A lysine on a helix of FlaF, a flagellar biosynthesis regulatory protein from Pseudomonadota, offers a binder two things at once: a positive charge at its tip and a greasy stem to lie against. Around it are small and hydrophobic side chains, with a loop from the start of the chain nearby.

The target sequence: MMQGANAYAKVARSALSPREAEAAVLLKAAGRLQAFSGQELSSSAGLNEALMFNQKVWTILAGAVADPTNPLPDEIRQNVTNIAVYVFRTIIDVMIEPSARKLDALVSLNHHLAAGLQGSPVPSAS

The starting binder, an antibody Fv: VH: QVQLQESGPGLVKPSQTLSLTCSFSGFSLSNVLYLVGWIRQPSGKGLEWLAHITASGSTNYNPSLKSRLTISKDTSKNQVSLKITSVTAADTAVYFCARSDVIDGYIDSWGQGTLVTVSS VL: DIQMTQSTSSLSASVGDRVTITCRASQSIDNYLNWYQQKPGKAVKLLIYWASKLQSGVPSRFSGSGSGTDYTLTISSLQQEDFATYFCQQGESAHLTFGQGTKLEIK

In silico complex, binder last:
Amino acid sequence: MMQGANAYAKVARSALSPREAEAAVLLKAAGRLQAFSGQELSSSAGLNEALMFNQKVWTILAGAVADPTNPLPDEIRQNVTNIAVYVFRTIIDVMIEPSARKLDALVSLNHHLAAGLQGSPVPSAS
Amino acid sequence: QVQLQESGPGLVKPSQTLSLTCSFSGFSLSNVLYLVGWIRQPSGKGLEWLAHITASGSTNYNPSLKSRLTISKDTSKNQVSLKITSVTAADTAVYFCARSDVIDGYIDSWGQGTLVTVSS
Amino acid sequence: DIQMTQSTSSLSASVGDRVTITCRASQSIDNYLNWYQQKPGKAVKLLIYWASKLQSGVPSRFSGSGSGTDYTLTISSLQQEDFATYFCQQGESAHLTFGQGTKLEIK
Repeated sequence: MMQGANAYAKVARSALSPREAEAAVLLKAAGRLQAFSGQELSSSAGLNEALMFNQKVWTILAGAVADPTNPLPDEIRQNVTNIAVYVFRTIIDVMIEPSARKLDALVSLNHHLAAGLQGSPVPSAS
Repeated sequence: QVQLQESGPGLVKPSQTLSLTCSFSGFSLSNVLYLVGWIRQPSGKGLEWLAHITASGSTNYNPSLKSRLTISKDTSKNQVSLKITSVTAADTAVYFCARSDVIDGYIDSWGQGTLVTVSS
Repeated sequence: DIQMTQSTSSLSASVGDRVTITCRASQSIDNYLNWYQQKPGKAVKLLIYWASKLQSGVPSRFSGSGSGTDYTLTISSLQQEDFATYFCQQGESAHLTFGQGTKLEIK
């Protein structure tokens, strides 16, 4: 399923810049997770599918910032790497024991990264 | 709750410019996940996609109509507009405004449509 | 552009029937195939996206299948409210195209 989308739909690839496409997929993943917010959580196939989608998104992003040819500033690349470690651990934790607080944290992280990608900061001095 | 509402002139004379406005609520076009576009349907016929516009203002147009179409947005007013120049009777149709999710490439919300008739 | 063909323009069926509507693309569209329901006086409604994914709020009697160029919408037990026109649409290209529609009528 995620392989069929190849992280982005054909429409997104033709209509969006790479940064916009990355932000859009983060917002899509956040929206799927947020559908389970606001009520008592339990394990379900739907929740696990939303978590697996978010895991795939972050795996692709973490791989992209690990690439030395990535044009993002080094500070941003390091921040994405650090956040990805937390995200992967938190996804596993929610799959094992659903938690509204941890689910909301995942949603918030996706929103923050998506906003940052659209407003790419000036590279830090080195 | 997502809602889209089309407004247009109802009747347009041949060779004039048709102007349509979509007013929407329940989302913002500042969200890069979404795009808004236009689809038309002549009476008793199929659907024809016309154009869409993204949060950053990037546009795409139906190639067979591209020279006559202009899509624009006003993000602060939650509005998207379409202009079609040099209209003929072939442009008579119901015009729909629609929101798409750019990741999965589908239209998830449609307006009710507005009829535009091109007639002398 | 990618041509979308719904070979049947009209179907007659009774409540409770299993109904199948088909859609063919002129080239492979890699499951970027969506299904919509259109009724007079109502907004067009998304039913199925990415060939087989059920949109939120759509009854489970609707399902989609297919791959490559050939796709199918199935209604497992037809209800009174399901009499409508059904369109397929490809999203493989940025230039979206639709099938001509299949009108499902009460027998």

Residues marked heavy or light belong to the antibody, numbered sequentially along each chain, and all others belong to FlaF. Every structure and outcome here comes from computational prediction of the interface, not from measurement.

That lysine is Lys28. In the starting model it forms salt bridges with heavy Asp101 and Asp104 and a hydrogen bond with heavy Tyr106, all in CDR-H3. Each mutant is built on, and compared with, the best design so far, which we call the template.

The first mutant carries heavy V32K and heavy I103V, and its predicted affinity falls. In the template, heavy Val32 in CDR-H1 rests against Ala23, Ala24 and Gln118. Heavy Ile103 in CDR-H3 lies against Ala24, Val25 and Lys28, while its backbone hydrogen-bonds to that of Ala9. The mutant cannot be placed reliably, so the cause could be the added charge, the shortened side chain or both.

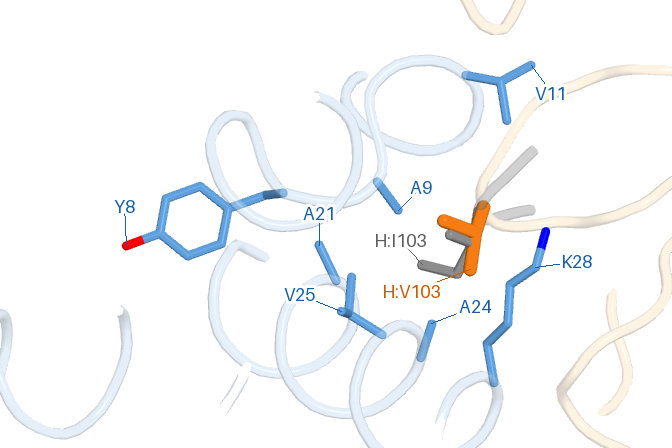
Heavy I103V near Ala9, Ala24, Val25 and Lys28, with the old side chain gray, the new one orange and target residues blue. In every panel, a dashed line is a polar contact in that particular model; only those that persist from model to model count as bonds in the text.

Should heavy I103L be made alone, recognition of FlaF is expected to deteriorate. Leucine matches isoleucine in size and greasiness but branches one carbon farther out. No dependable binding geometry emerges, but the result suggests that shape matters beside Ala24 and Val25.

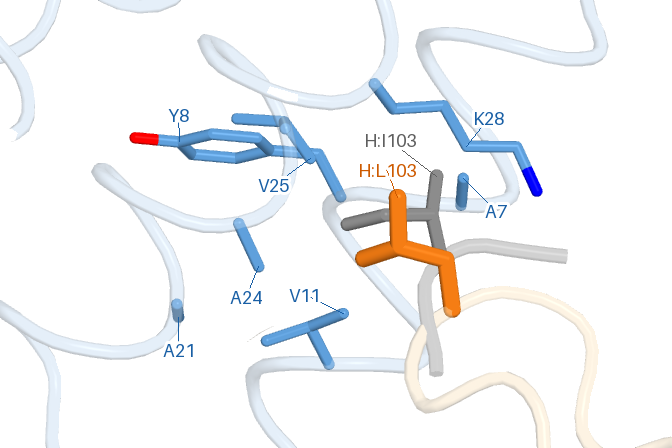
Heavy I103L with target Tyr8, Ala24, Val25 and Lys28.

After heavy D101Y, the modelled interface is plausibly less stable. The template's aspartate lies against Lys28 and pairs with its charge. Where the tyrosine would sit is uncertain, but a bulky, neutral ring cannot supply that salt bridge.

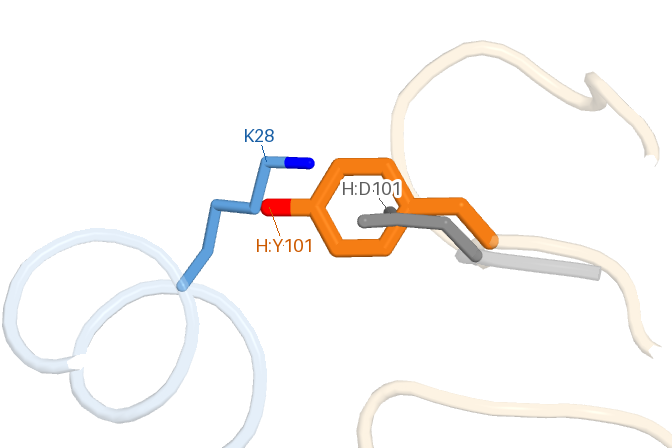
Heavy D101Y beside target Lys28, overlaid on the template's pose.

Against the template, heavy I103R with light Y32W is predicted to make a poorer binder. One replacement brings a long, charged side chain to the hydrophobic spot by Ala24 and Val25. The other enlarges the CDR-L1 ring that leans on Ala9. Either could disturb the fit, and the modelled complex is too uncertain to say which.

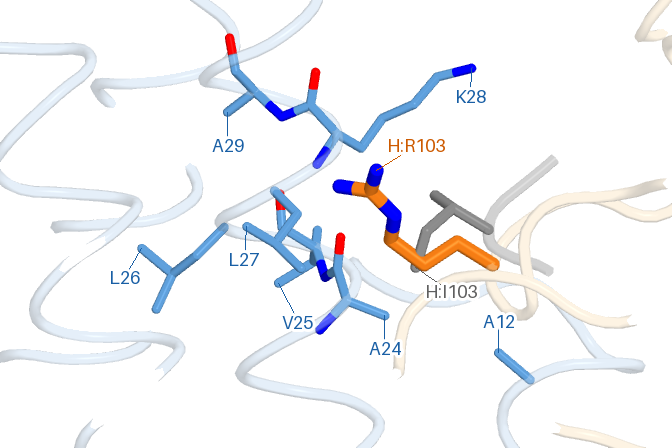
Heavy I103R overlaid on the template's pose, near target Ala24, Val25 and Lys28.

Pairing heavy I103V with light K53N renders the binder less sticky in the prediction. Light Lys53, in CDR-L2, has no consistent contact to lose, whereas valine takes a carbon from a well-packed isoleucine. That makes the heavy replacement the likelier cause, though it is not isolated and the mutant's contacts are unresolved.

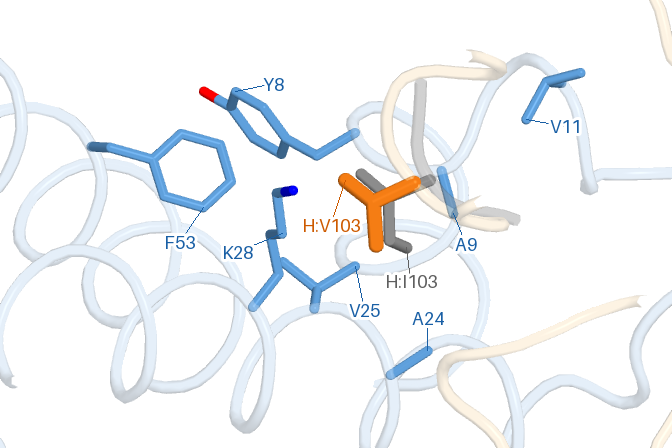
Heavy I103V among target Tyr8, Val11, Ala24, Val25 and Lys28.

With heavy V102I and light Y32F, computed affinity drops. In the template, heavy Val102 in CDR-H3 meets Ala12, and light Tyr32 meets Ala9. Adding a carbon and removing a hydroxyl are both modest changes, yet the mutant finds no convincing placement. The contacts do not explain why.

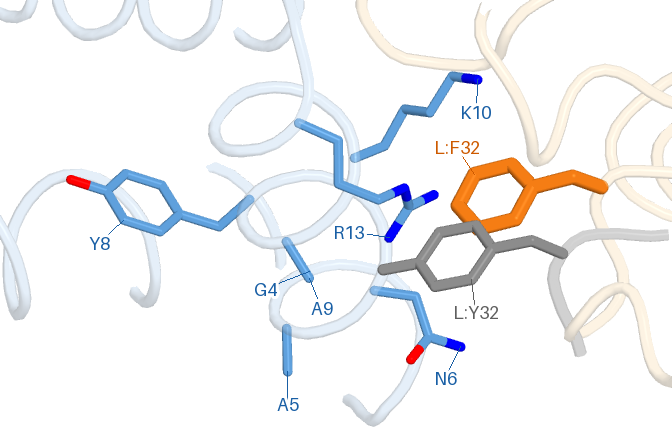
Light Y32F near target Asn6, Tyr8, Ala9 and Lys10.

If heavy N31W and light W50G are made together, recognition is predicted to worsen. Heavy Asn31 in CDR-H1 only grazes Leu27, while light Trp50 in CDR-L2 rests on Met1. The new tryptophan may be hard to accommodate, or the old one may be missed. Without a trustworthy structure, both remain possible.

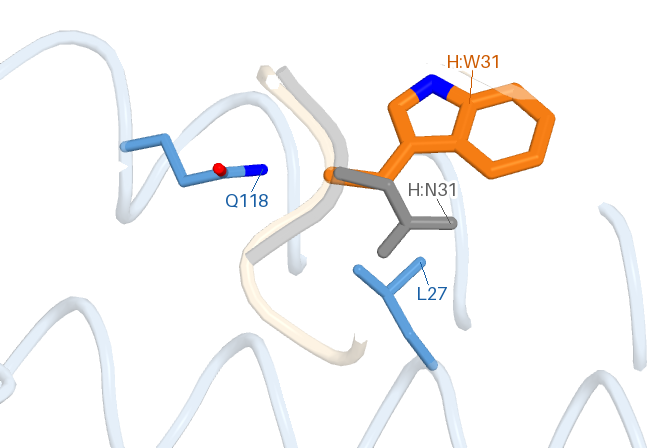
Heavy N31W with target Leu27 and Gln118.

The interface after heavy I103G and light K53I is plausibly less stable in the model. Glycine removes the whole side chain that lay against Ala24, Val25 and Lys28, and its flexibility might loosen the backbone bond to Ala9. The mutant's arrangement is unclear, and the light replacement may contribute despite having no steady contact to disrupt.

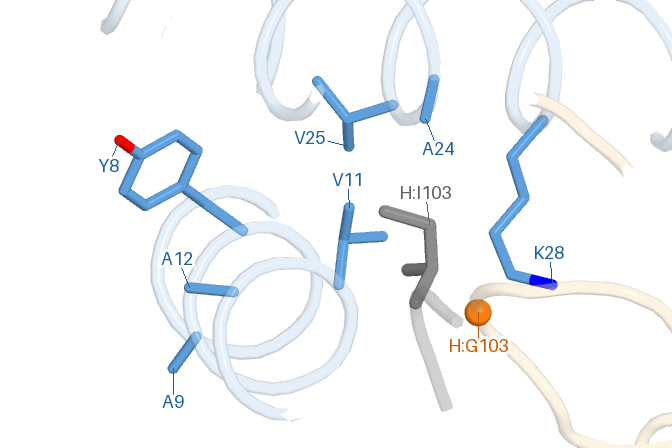
Heavy I103G near target Ala9, Ala24, Val25 and Lys28.

Compared with the template, still the starting design, heavy N60F with light A94G is predicted to give a better binder. Heavy Asn60 in CDR-H2 only brushes Ser14 and Ala15, whereas phenylalanine settles against Ala12 and Ala15. In CDR-L3, light Gly94 gives up the alanine's faint touch on Val11 and Ser14. Covering small nonpolar residues with a ring is a reasonable explanation, although neither replacement is tested alone. Both enter the template.

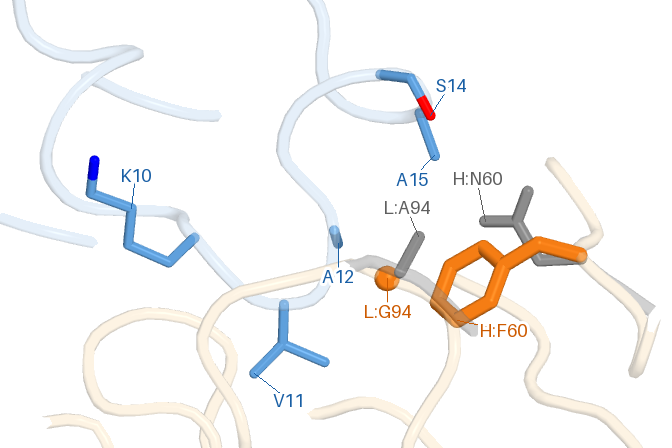
Heavy N60F and light A94G with target Val11, Ala12, Ser14 and Ala15.

Adding heavy S58R and heavy F60L makes the modelled binder stickier. Where heavy Ser58 in CDR-H2 hardly reaches Ala15, arginine lies against it and hydrogen-bonds to the Ser14 backbone. Heavy Leu60 only skims Val11 and Ala15, losing the ring's closer packing. The binder also shifts, and light Tyr32 gains packing on Ala9 and hydrogen bonds to the backbone of Tyr8 and Ala9. The benefit may come from arginine's reach, the shift or both. This mutant becomes the template.

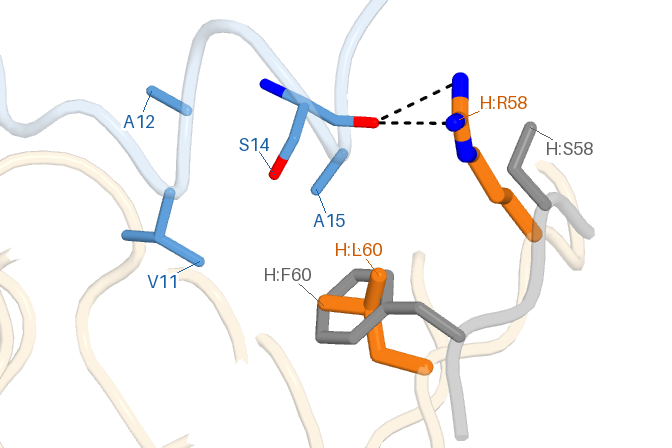
Heavy S58R and F60L with target Val11, Ala12, Ser14 and Ala15.

The binder is next modified through heavy S56H and heavy D101Y, and its predicted affinity falls sharply. Heavy Ser56 in CDR-H2 hydrogen-bonds to Glu20, and heavy Asp101 pairs with Lys28, so larger rings displace both polar partners. No reliable complex results. Losing the salt bridge would fit the earlier D101Y outcome, but histidine's share is unknown.

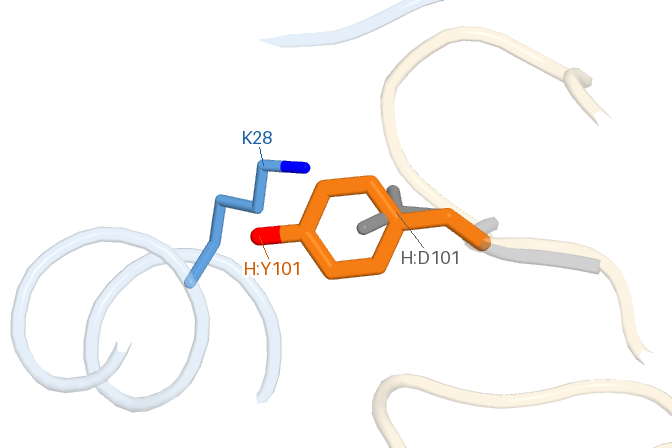
Heavy D101Y laid onto the template's pose, next to target Lys28.

Should light E92Q be made, recognition is expected to continue about unaltered. In this template, light Glu92 in CDR-L3 lies against Lys10 and forms a salt bridge with it. Glutamine keeps the packing without the charge, suggesting that this ion pair adds little. The template keeps its glutamate.

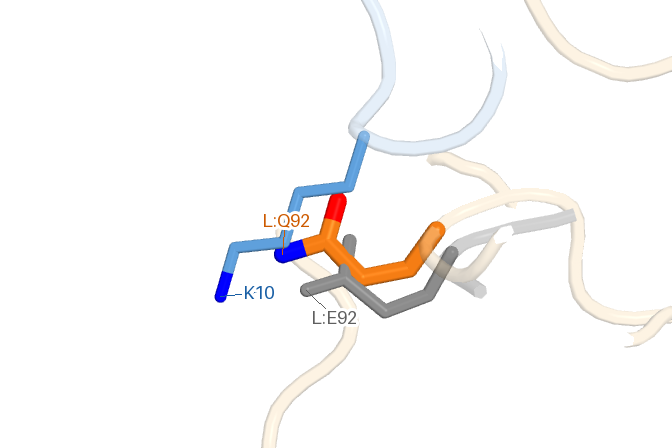
Light E92Q beside target Lys10.

After light Y32F alone, the computed interface is plausibly as stable as before. Phenylalanine still rests on Tyr8 and Ala9 but loses the hydrogen bonds to their backbone. Here the ring seems to matter more than the hydroxyl, perhaps because water can satisfy those backbone groups instead. The tyrosine stays.

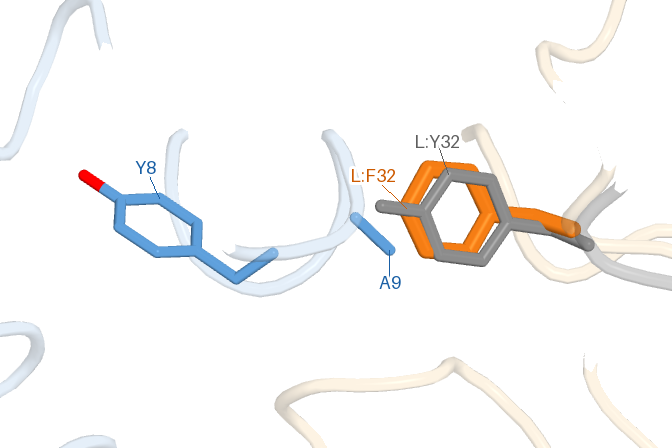
Light Y32F with target Tyr8 and Ala9.

Against the template, light G91H is predicted to yield a better binder. This CDR-L3 position makes only glancing contact, with Ala9 and Val11 as glycine and with Ala9 and Lys10 as histidine. Elsewhere, heavy Leu35 gains packing on Val11, light Tyr32 on Lys10 and light Trp50 on Tyr8. Meanwhile, heavy Thr54 leaves Ala15, and light Tyr32 loses its bonds to the Tyr8 and Ala9 backbone. Histidine probably helps indirectly, by adjusting how neighbouring loops sit, and it is kept.

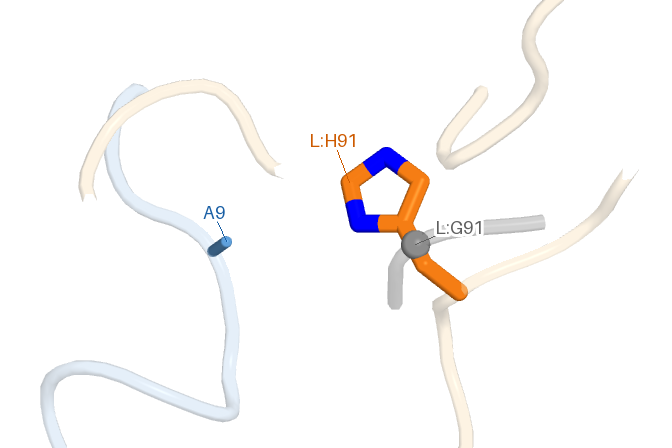
Light G91H near target Ala9.

The best design overall combines heavy S58R and N60L with light G91H and A94G. It is predicted to bind far better than the start, though confidence in its modelled interface is only moderate.

Its sequence: VH: QVQLQESGPGLVKPSQTLSLTCSFSGFSLSNVLYLVGWIRQPSGKGLEWLAHITASGRTLYNPSLKSRLTISKDTSKNQVSLKITSVTAADTAVYFCARSDVIDGYIDSWGQGTLVTVSS VL: DIQMTQSTSSLSASVGDRVTITCRASQSIDNYLNWYQQKPGKAVKLLIYWASKLQSGVPSRFSGSGSGTDYTLTISSLQQEDFATYFCQQHESGHLTFGQGTKLEIK

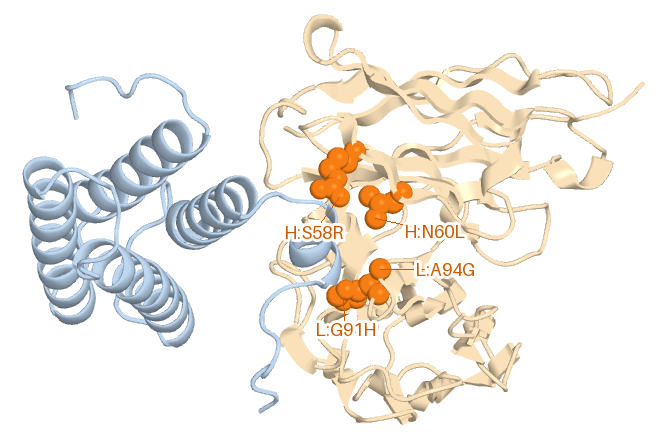
The whole final complex, with FlaF pale blue, the binder pale orange and side chains that differ from the start as orange spheres.

So what does FlaF want from a binder? The predictions favor a CDR-H3 that meets Lys28 with acidic side chains at heavy 101 and 104 and a hydrogen-bonding tyrosine at heavy 106. They favor isoleucine at heavy 103, fitted against Tyr8, Ala24, Val25 and Lys28, with its backbone bonded to Ala9. Hydrophobic heavy Val32, Leu33, Leu35 and Val102 cover the surrounding surface, and aromatic rings at light 32 and 50 meet the stretch from Asn6 to Lys10.

Toward the edge, they favor heavy Arg58 reaching Ala15 in combination with heavy Leu60, along with histidine at light 91. The charge at light 92 and the hydroxyl at light 32 look dispensable where tested alone. The changes to avoid are trading heavy Asp101 for a neutral ring and disturbing heavy Ile103, where even leucine is predicted to weaken binding.